# Editing an antibody Fv against an acyl carrier protein

The target is an acyl carrier protein from Streptomycetaceae: MHVPPKEKLIEELREFYASELEYPVDVVTADSEFEAELGVDSLHQITLLGWALERYGFSDVIDGLRAPEYATVTAVADLVLSLAEDR

The starting Fv, with VH and VL each numbered sequentially: VH: QVQLVQSGAEVKKPGSSVKVSCKASGYTFSSHRMHWVRQAPGQGLEWIGWIYLRFGEIEYNEKFKGKATITADESTNTAYMELSSLRSEDTAVYYCARMSIKGDNSYWGQGTLVTVSS VL: DIQMTQSPSTLSASVGDRVTITCRSSQSNSLLTLNAINEWYQQKPGKAPKLLIYKASSLGSGVPARFSGSGSGTEFTLTISSLQPDDFATYYCFQGYYRGATFGQGTKVEVK

All structures and binding effects here are computed predictions, and none has been measured.

## Mutant 1: VH Phe55 to Met, VL Ala36 to Tyr

With VH Phe55 to Met and VL Ala36 to Tyr, predicted binding deteriorates sharply. Phe55, in CDR-H2, rests against target Ala18, Ser19 and Val25. Ala36, in CDR-L1, sits against target Leu43 and His44, its backbone hydrogen-bonded to Thr47. The mutant has no reliable docked position. Losing a flat ring or crowding a tight spot could each be responsible.

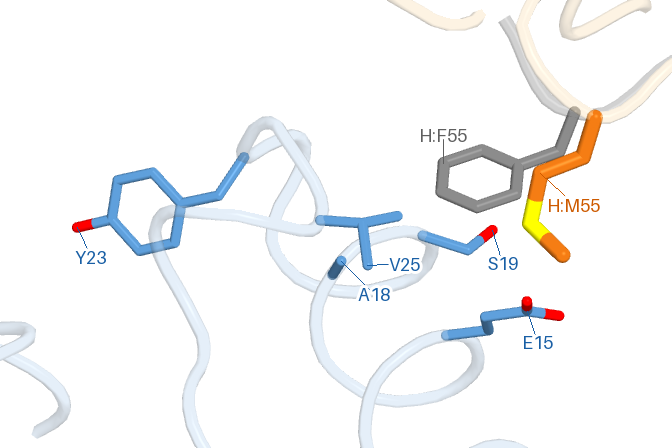
VH Phe55 to Met, overlaid on the earlier pose near target Ala18, Ser19 and Val25, with the old side chain gray, the new one orange and target residues blue. Throughout, dashed lines are the polar contacts of just the one model drawn; some don't hold up in repeat predictions, and the text doesn't count them.

## Mutant 2: VH Arg33 to Lys, VH Tyr52 to Arg

The computed verdict on VH Arg33 to Lys and Tyr52 to Arg is greatly reduced binding. Arg33, in CDR-H1, forms salt bridges with target Glu20 and Glu22 and hydrogen bonds with Ser19, while Tyr52 lies against Ser19 and Glu22. The mutant cannot be placed with confidence. Lysine keeps the charge but lacks arginine's fan of hydrogen-bond donors, though losing the ring at 52 may matter too.

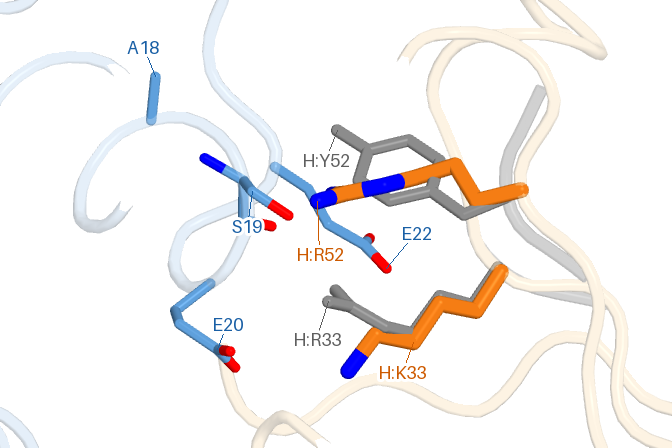
VH Arg33 to Lys and Tyr52 to Arg, overlaid on the earlier pose near target Ser19, Glu20 and Glu22.

## Mutant 3: VH Arg33 to Tyr

With VH Arg33 to Tyr alone, predicted binding goes down steeply. Again no trustworthy complex emerges. Tyrosine cannot form salt bridges with target Glu20 and Glu22, so this acidic patch appears to depend on arginine's combination of charge and hydrogen bonding.

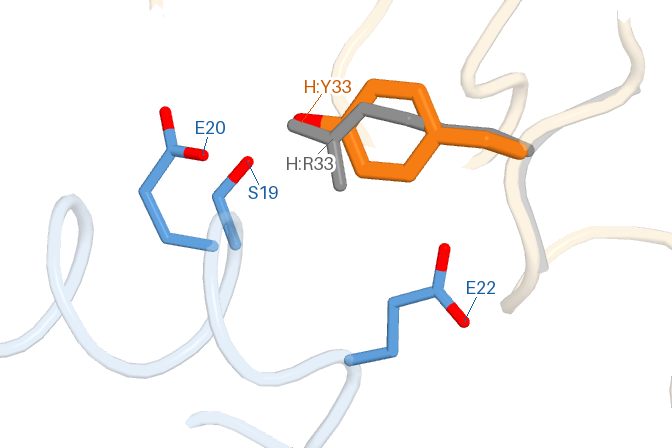
VH Arg33 to Tyr, overlaid on the earlier pose near target Ser19, Glu20 and Glu22.

## Mutant 4: VL Asn35 to Arg

Predicted affinity with VL Asn35 to Arg shows no real departure from the best design so far, still the starting Fv. Asn35 only grazes target Leu43, Thr47 and Trp51, and arginine finds no lasting partner. VH His32 also loses its hydrogen bond to target Glu22, at little apparent cost. The edit is not kept.

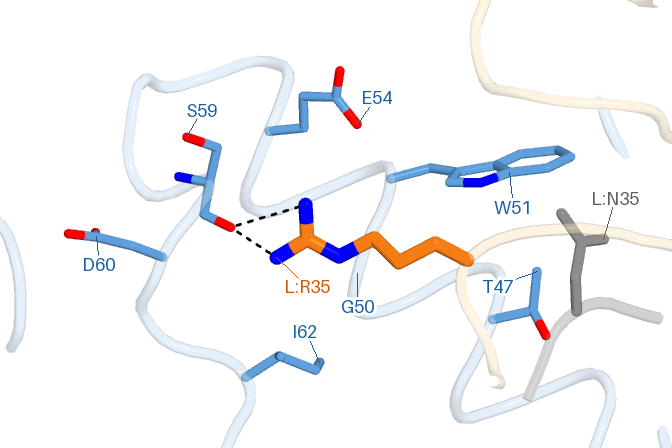
VL Asn35 to Arg near target Thr47, Trp51 and Glu54, with the old binder overlaid on the new pose.

## Mutant 5: VL Leu34 to Tyr

VL Leu34 to Tyr renders the binder neither more nor less potent in the prediction. Leucine leans on target Ile46, whereas tyrosine merely brushes Thr47. VH Asp104 comes near the like-charged target Glu22, and VH His32 loses its bond to that glutamate. The Ile46 contact seems dispensable, but the edit offers no gain and is dropped.

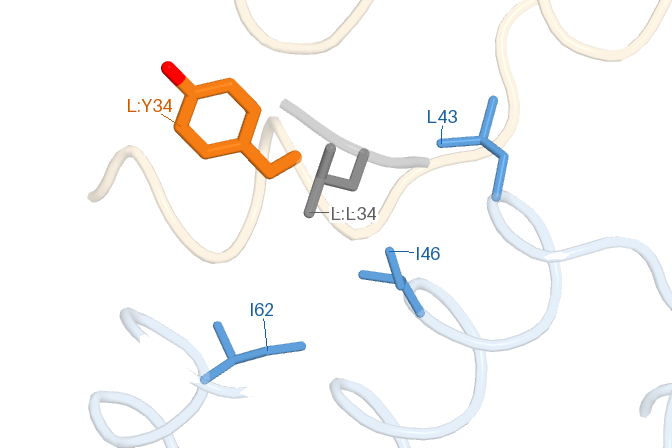
VL Leu34 to Tyr near target Leu43, Ile46 and Ile62.

## Mutant 6: VH Tyr52 to Phe, VL Gly100 to Arg

VH Tyr52 to Phe and VL Gly100 to Arg leave the Fv a stronger predicted binder. Phe52 covers target Ser19 and Glu22 as tyrosine did, suggesting the hydroxyl is unnecessary. VL position 100, in CDR-L3, has no persistent target contact before or after.

Elsewhere, VL Thr33 settles against target Gly50 and VL Ala36 against Thr47, while VL Leu34 leaves Ile46. VH Arg33 loses its Glu22 salt bridge and its bond to the Ser19 backbone. These mixed changes do not explain the gain, and neither edit can be singled out. Both carry forward.

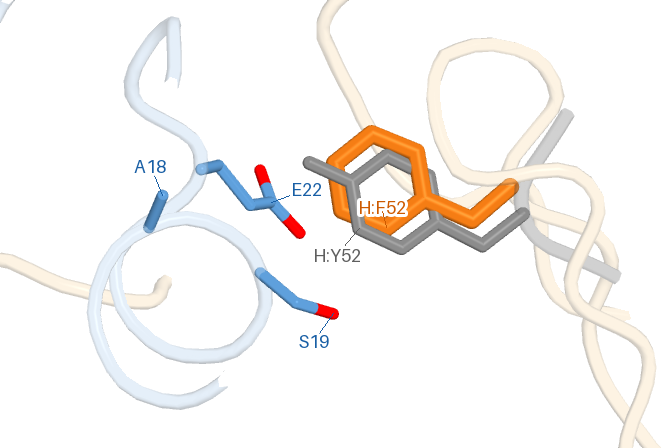
VH Tyr52 to Phe near target Ala18, Ser19 and Glu22.

## Mutant 7: VL Thr33 to Gln, VL Ala36 to Leu

For the mutant with VL Thr33 to Gln and Ala36 to Leu, binding probably deteriorates badly. Thr33 lies against target Thr47, Gly50 and Trp51, and Ala36 against Leu43, His44 and Thr47. With both enlarged, no dependable binding arrangement is found. As in mutant 1, position 36 may lack room against this helix, though neither mutant changes it alone.

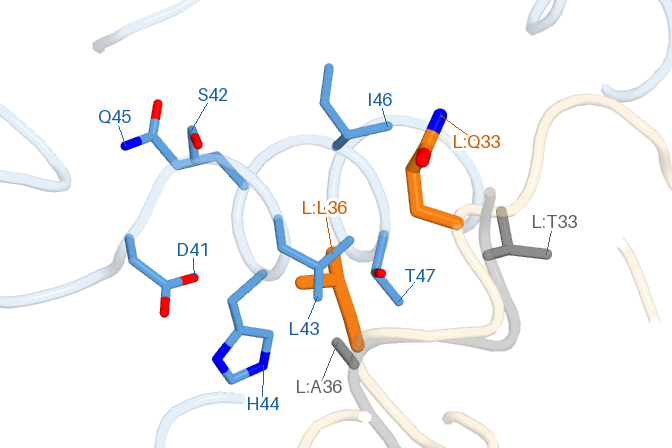
VL Thr33 to Gln and Ala36 to Leu, overlaid on the earlier pose near target Leu43, His44 and Thr47.

## Mutant 8: VL Asn29 to Leu

The modelled verdict on VL Asn29 to Leu is much weaker binding. Asn29 only skims target Ser59, yet the mutant's placement becomes uncertain. So faint a contact does not explain the loss; perhaps the polar side chain helps shape CDR-L1.

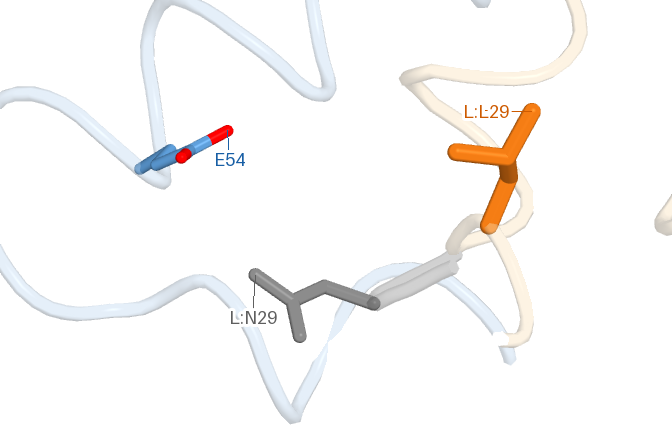
VL Asn29 to Leu, overlaid on the earlier pose near target Glu54.

## Mutant 9: VL Gly96 to Arg

With VL Gly96 to Arg, expected binding goes up. Old and new residues alike make only glancing contact with target Trp51. However, the VL Asn35 backbone gains a hydrogen bond to Trp51, and VL Lys55 meets target His44. VL Thr33 leaves target Gly50, and VL Asn35 and Ala36 ease off Leu43. The benefit may therefore be indirect, through a resettling of the VL loops. Arg96 joins the best design so far.

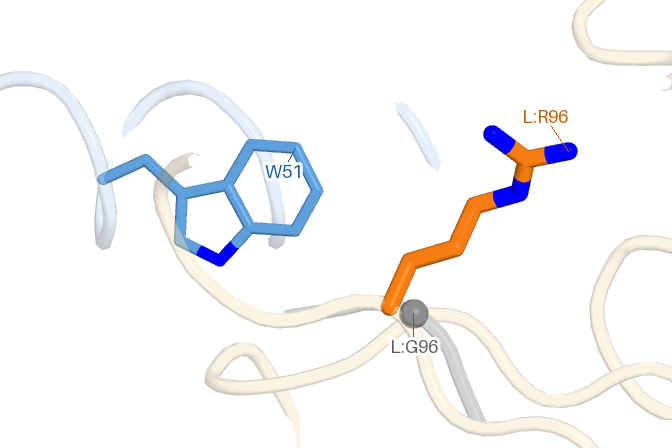
VL Gly96 to Arg beside target Trp51.

## Mutant 10: VH Lys102 to Ser, VH Gly103 to Asp, VL Asn35 to Ser

Predicted affinity with VH Lys102 to Ser, VH Gly103 to Asp and VL Asn35 to Ser improves on the best design so far. Lys102, in CDR-H3, hydrogen-bonds to the target Leu21 backbone and lies along Leu21 and Tyr23; serine just grazes His44. Position 103 stays clear of the target. VL position 35 trades its Trp51 bond for a faint touch on Thr47.

VH Ile101 leaves target Glu22, and VL Lys55 leaves His44. Meanwhile, VH His32 bonds to Glu22 again, and VH Arg33 recovers its Glu22 salt bridge and Ser19 backbone bond. That restored polar network plausibly outweighs the losses. All three edits carry forward, with none individually credited.

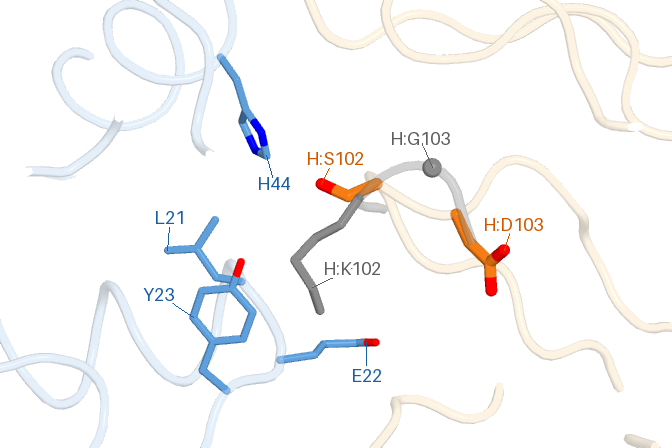
VH Lys102 to Ser and Gly103 to Asp near target Leu21, Glu22, Tyr23 and His44.

## Mutant 11: VH Ser100 to Thr, VH Asp104 to Pro

For the mutant with VH Ser100 to Thr and Asp104 to Pro, binding probably stays about the same. Threonine keeps serine's hydrogen bond to target Glu22 and nestles against it, while position 104 has no stable contact either way. VH Ser102 gains a bond to target His44, but VH Arg33 swaps its Glu22 salt bridge for simple contact. These changes may cancel, and neither edit is kept.

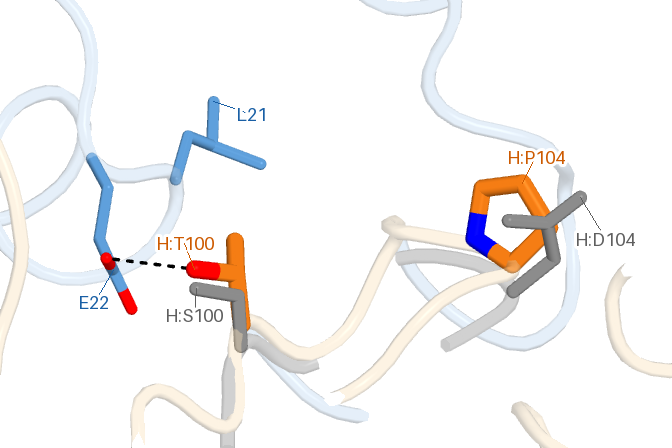
VH Ser100 to Thr and Asp104 to Pro near target Leu21 and Glu22.

## Mutant 12: VH Phe29 to Val, VL Thr33 to Ser

The computed verdict on VH Phe29 to Val and VL Thr33 to Ser is essentially unchanged binding. Neither position now engages the target consistently, with either side chain, which may explain the tolerance. VH His32 loses its bond to target Glu22, and VL Arg96 loses the close contact it has by now formed with Trp51. Both edits are set aside.

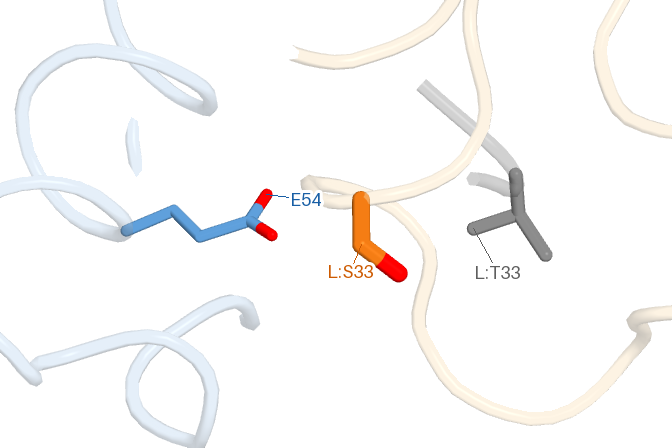
VL Thr33 to Ser near target Glu54, with the old binder overlaid on the new pose.

## Mutant 13: VH Ser100 to Thr

With VH Ser100 to Thr alone, predicted binding stays put. The hydroxyl still bonds to target Glu22, and threonine adds close contact there while VH His32 gives some up. Either small hydroxyl side chain seems to serve, so serine remains.

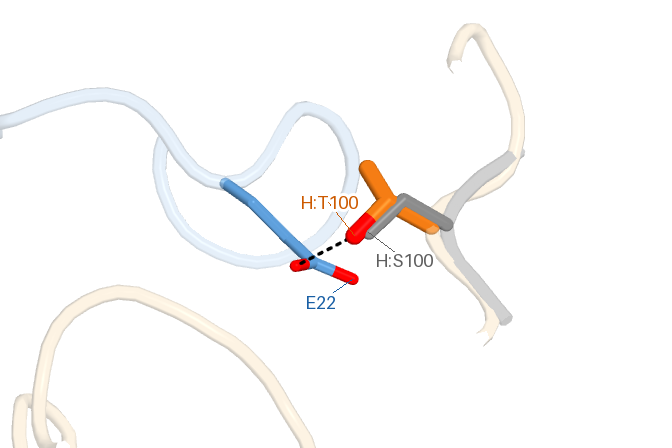
VH Ser100 to Thr beside target Glu22.

## Mutant 14: VH Ser100 to Phe, VH Ile101 to Leu, VL Tyr97 to Lys

Predicted affinity with VH Ser100 to Phe, VH Ile101 to Leu and VL Tyr97 to Lys falls far below the best design so far. Phe100 presses against target Leu21 and Glu22 but cannot supply serine's hydrogen bond. Ile101 fits against target His44 and Trp51, whereas leucine scarcely reaches His44. VL position 97 only brushes Trp51 in both forms. The binder shifts on the target, possibly because of the added bulk and lost CDR-H3 contacts, though no edit is isolated.

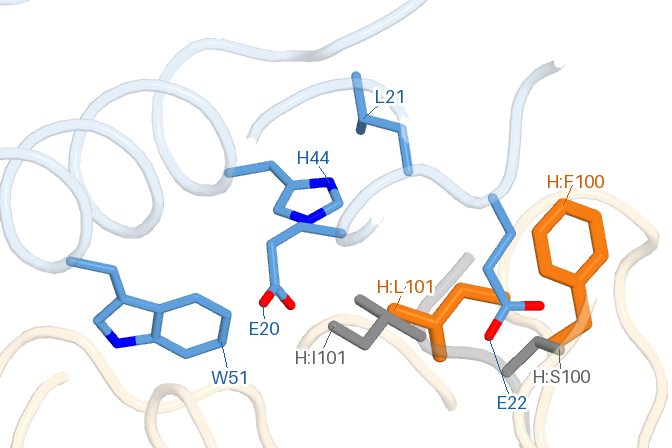
VH Ile101 to Leu and Ser100 to Phe near target Leu21, Glu22, His44 and Trp51.

## Mutant 15: VL Thr33 to Ser, VL Ser58 to Asn

VL Thr33 to Ser and Ser58 to Asn render the binder about equally potent in the prediction. Neither position holds a lasting target contact before or after. VL Arg96 again loosens from target Trp51 without evident cost. The edits are not kept.

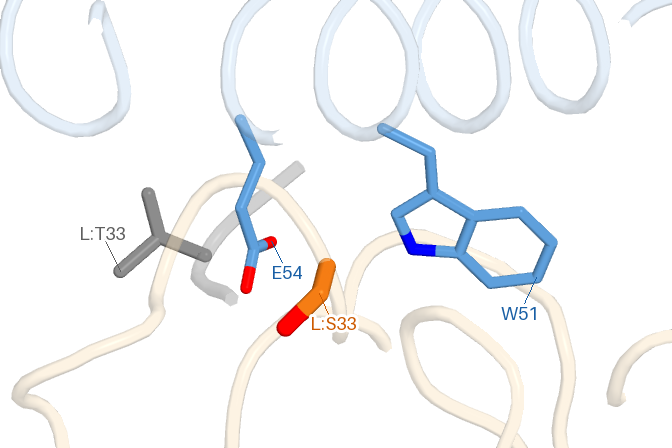
VL Thr33 to Ser near target Trp51 and Glu54, with the old binder overlaid on the new pose.

## What this target wants from a binder

The best design overall is mutant 10, confidently modelled and predicted to bind far better than the starting Fv. It carries VH Phe52, Ser102 and Asp103, and VL Ser35, Arg96 and Arg100.

Its sequence is: VH: QVQLVQSGAEVKKPGSSVKVSCKASGYTFSSHRMHWVRQAPGQGLEWIGWIFLRFGEIEYNEKFKGKATITADESTNTAYMELSSLRSEDTAVYYCARMSISDDNSYWGQGTLVTVSS VL: DIQMTQSPSTLSASVGDRVTITCRSSQSNSLLTLSAINEWYQQKPGKAPKLLIYKASSLGSGVPARFSGSGSGTEFTLTISSLQPDDFATYYCFQRYYRRATFGQGTKVEVK

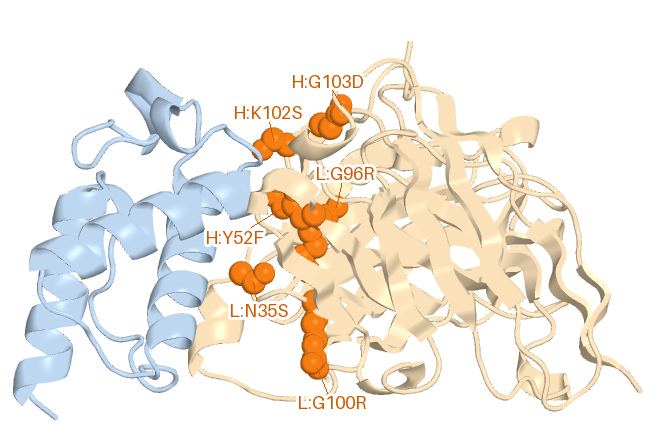
The final complex, with the target pale blue, the binder pale orange and side chains that differ from the start as orange spheres.

Around target Ser19, Glu20 and Glu22, the predictions favor arginine at VH 33, supported by hydrogen bonds from VH His32, Glu57 and a small hydroxyl side chain at VH 100. Beside this network, the rings of VH Phe52 and Phe55 and the long side chain of VH Arg54 cover the surface from target Ala18 to Val25.

Along the target helix from Leu43 to Arg55, the favored design offers compact nonpolar side chains at VH Ile101, VL Ala36 and VL Ile37, with VL Arg96 and Tyr98 against Trp51. VL Lys55 pairs with target Asp41 at the edge.

The predictions argue against replacing VH Arg33 or putting leucine at VL 29. With less certainty, since these edits came in combinations, they also disfavor bulk at VL 36 or VH 100. Several retained edits barely contact the target, so judge each edit by its modelled effect on the whole interface.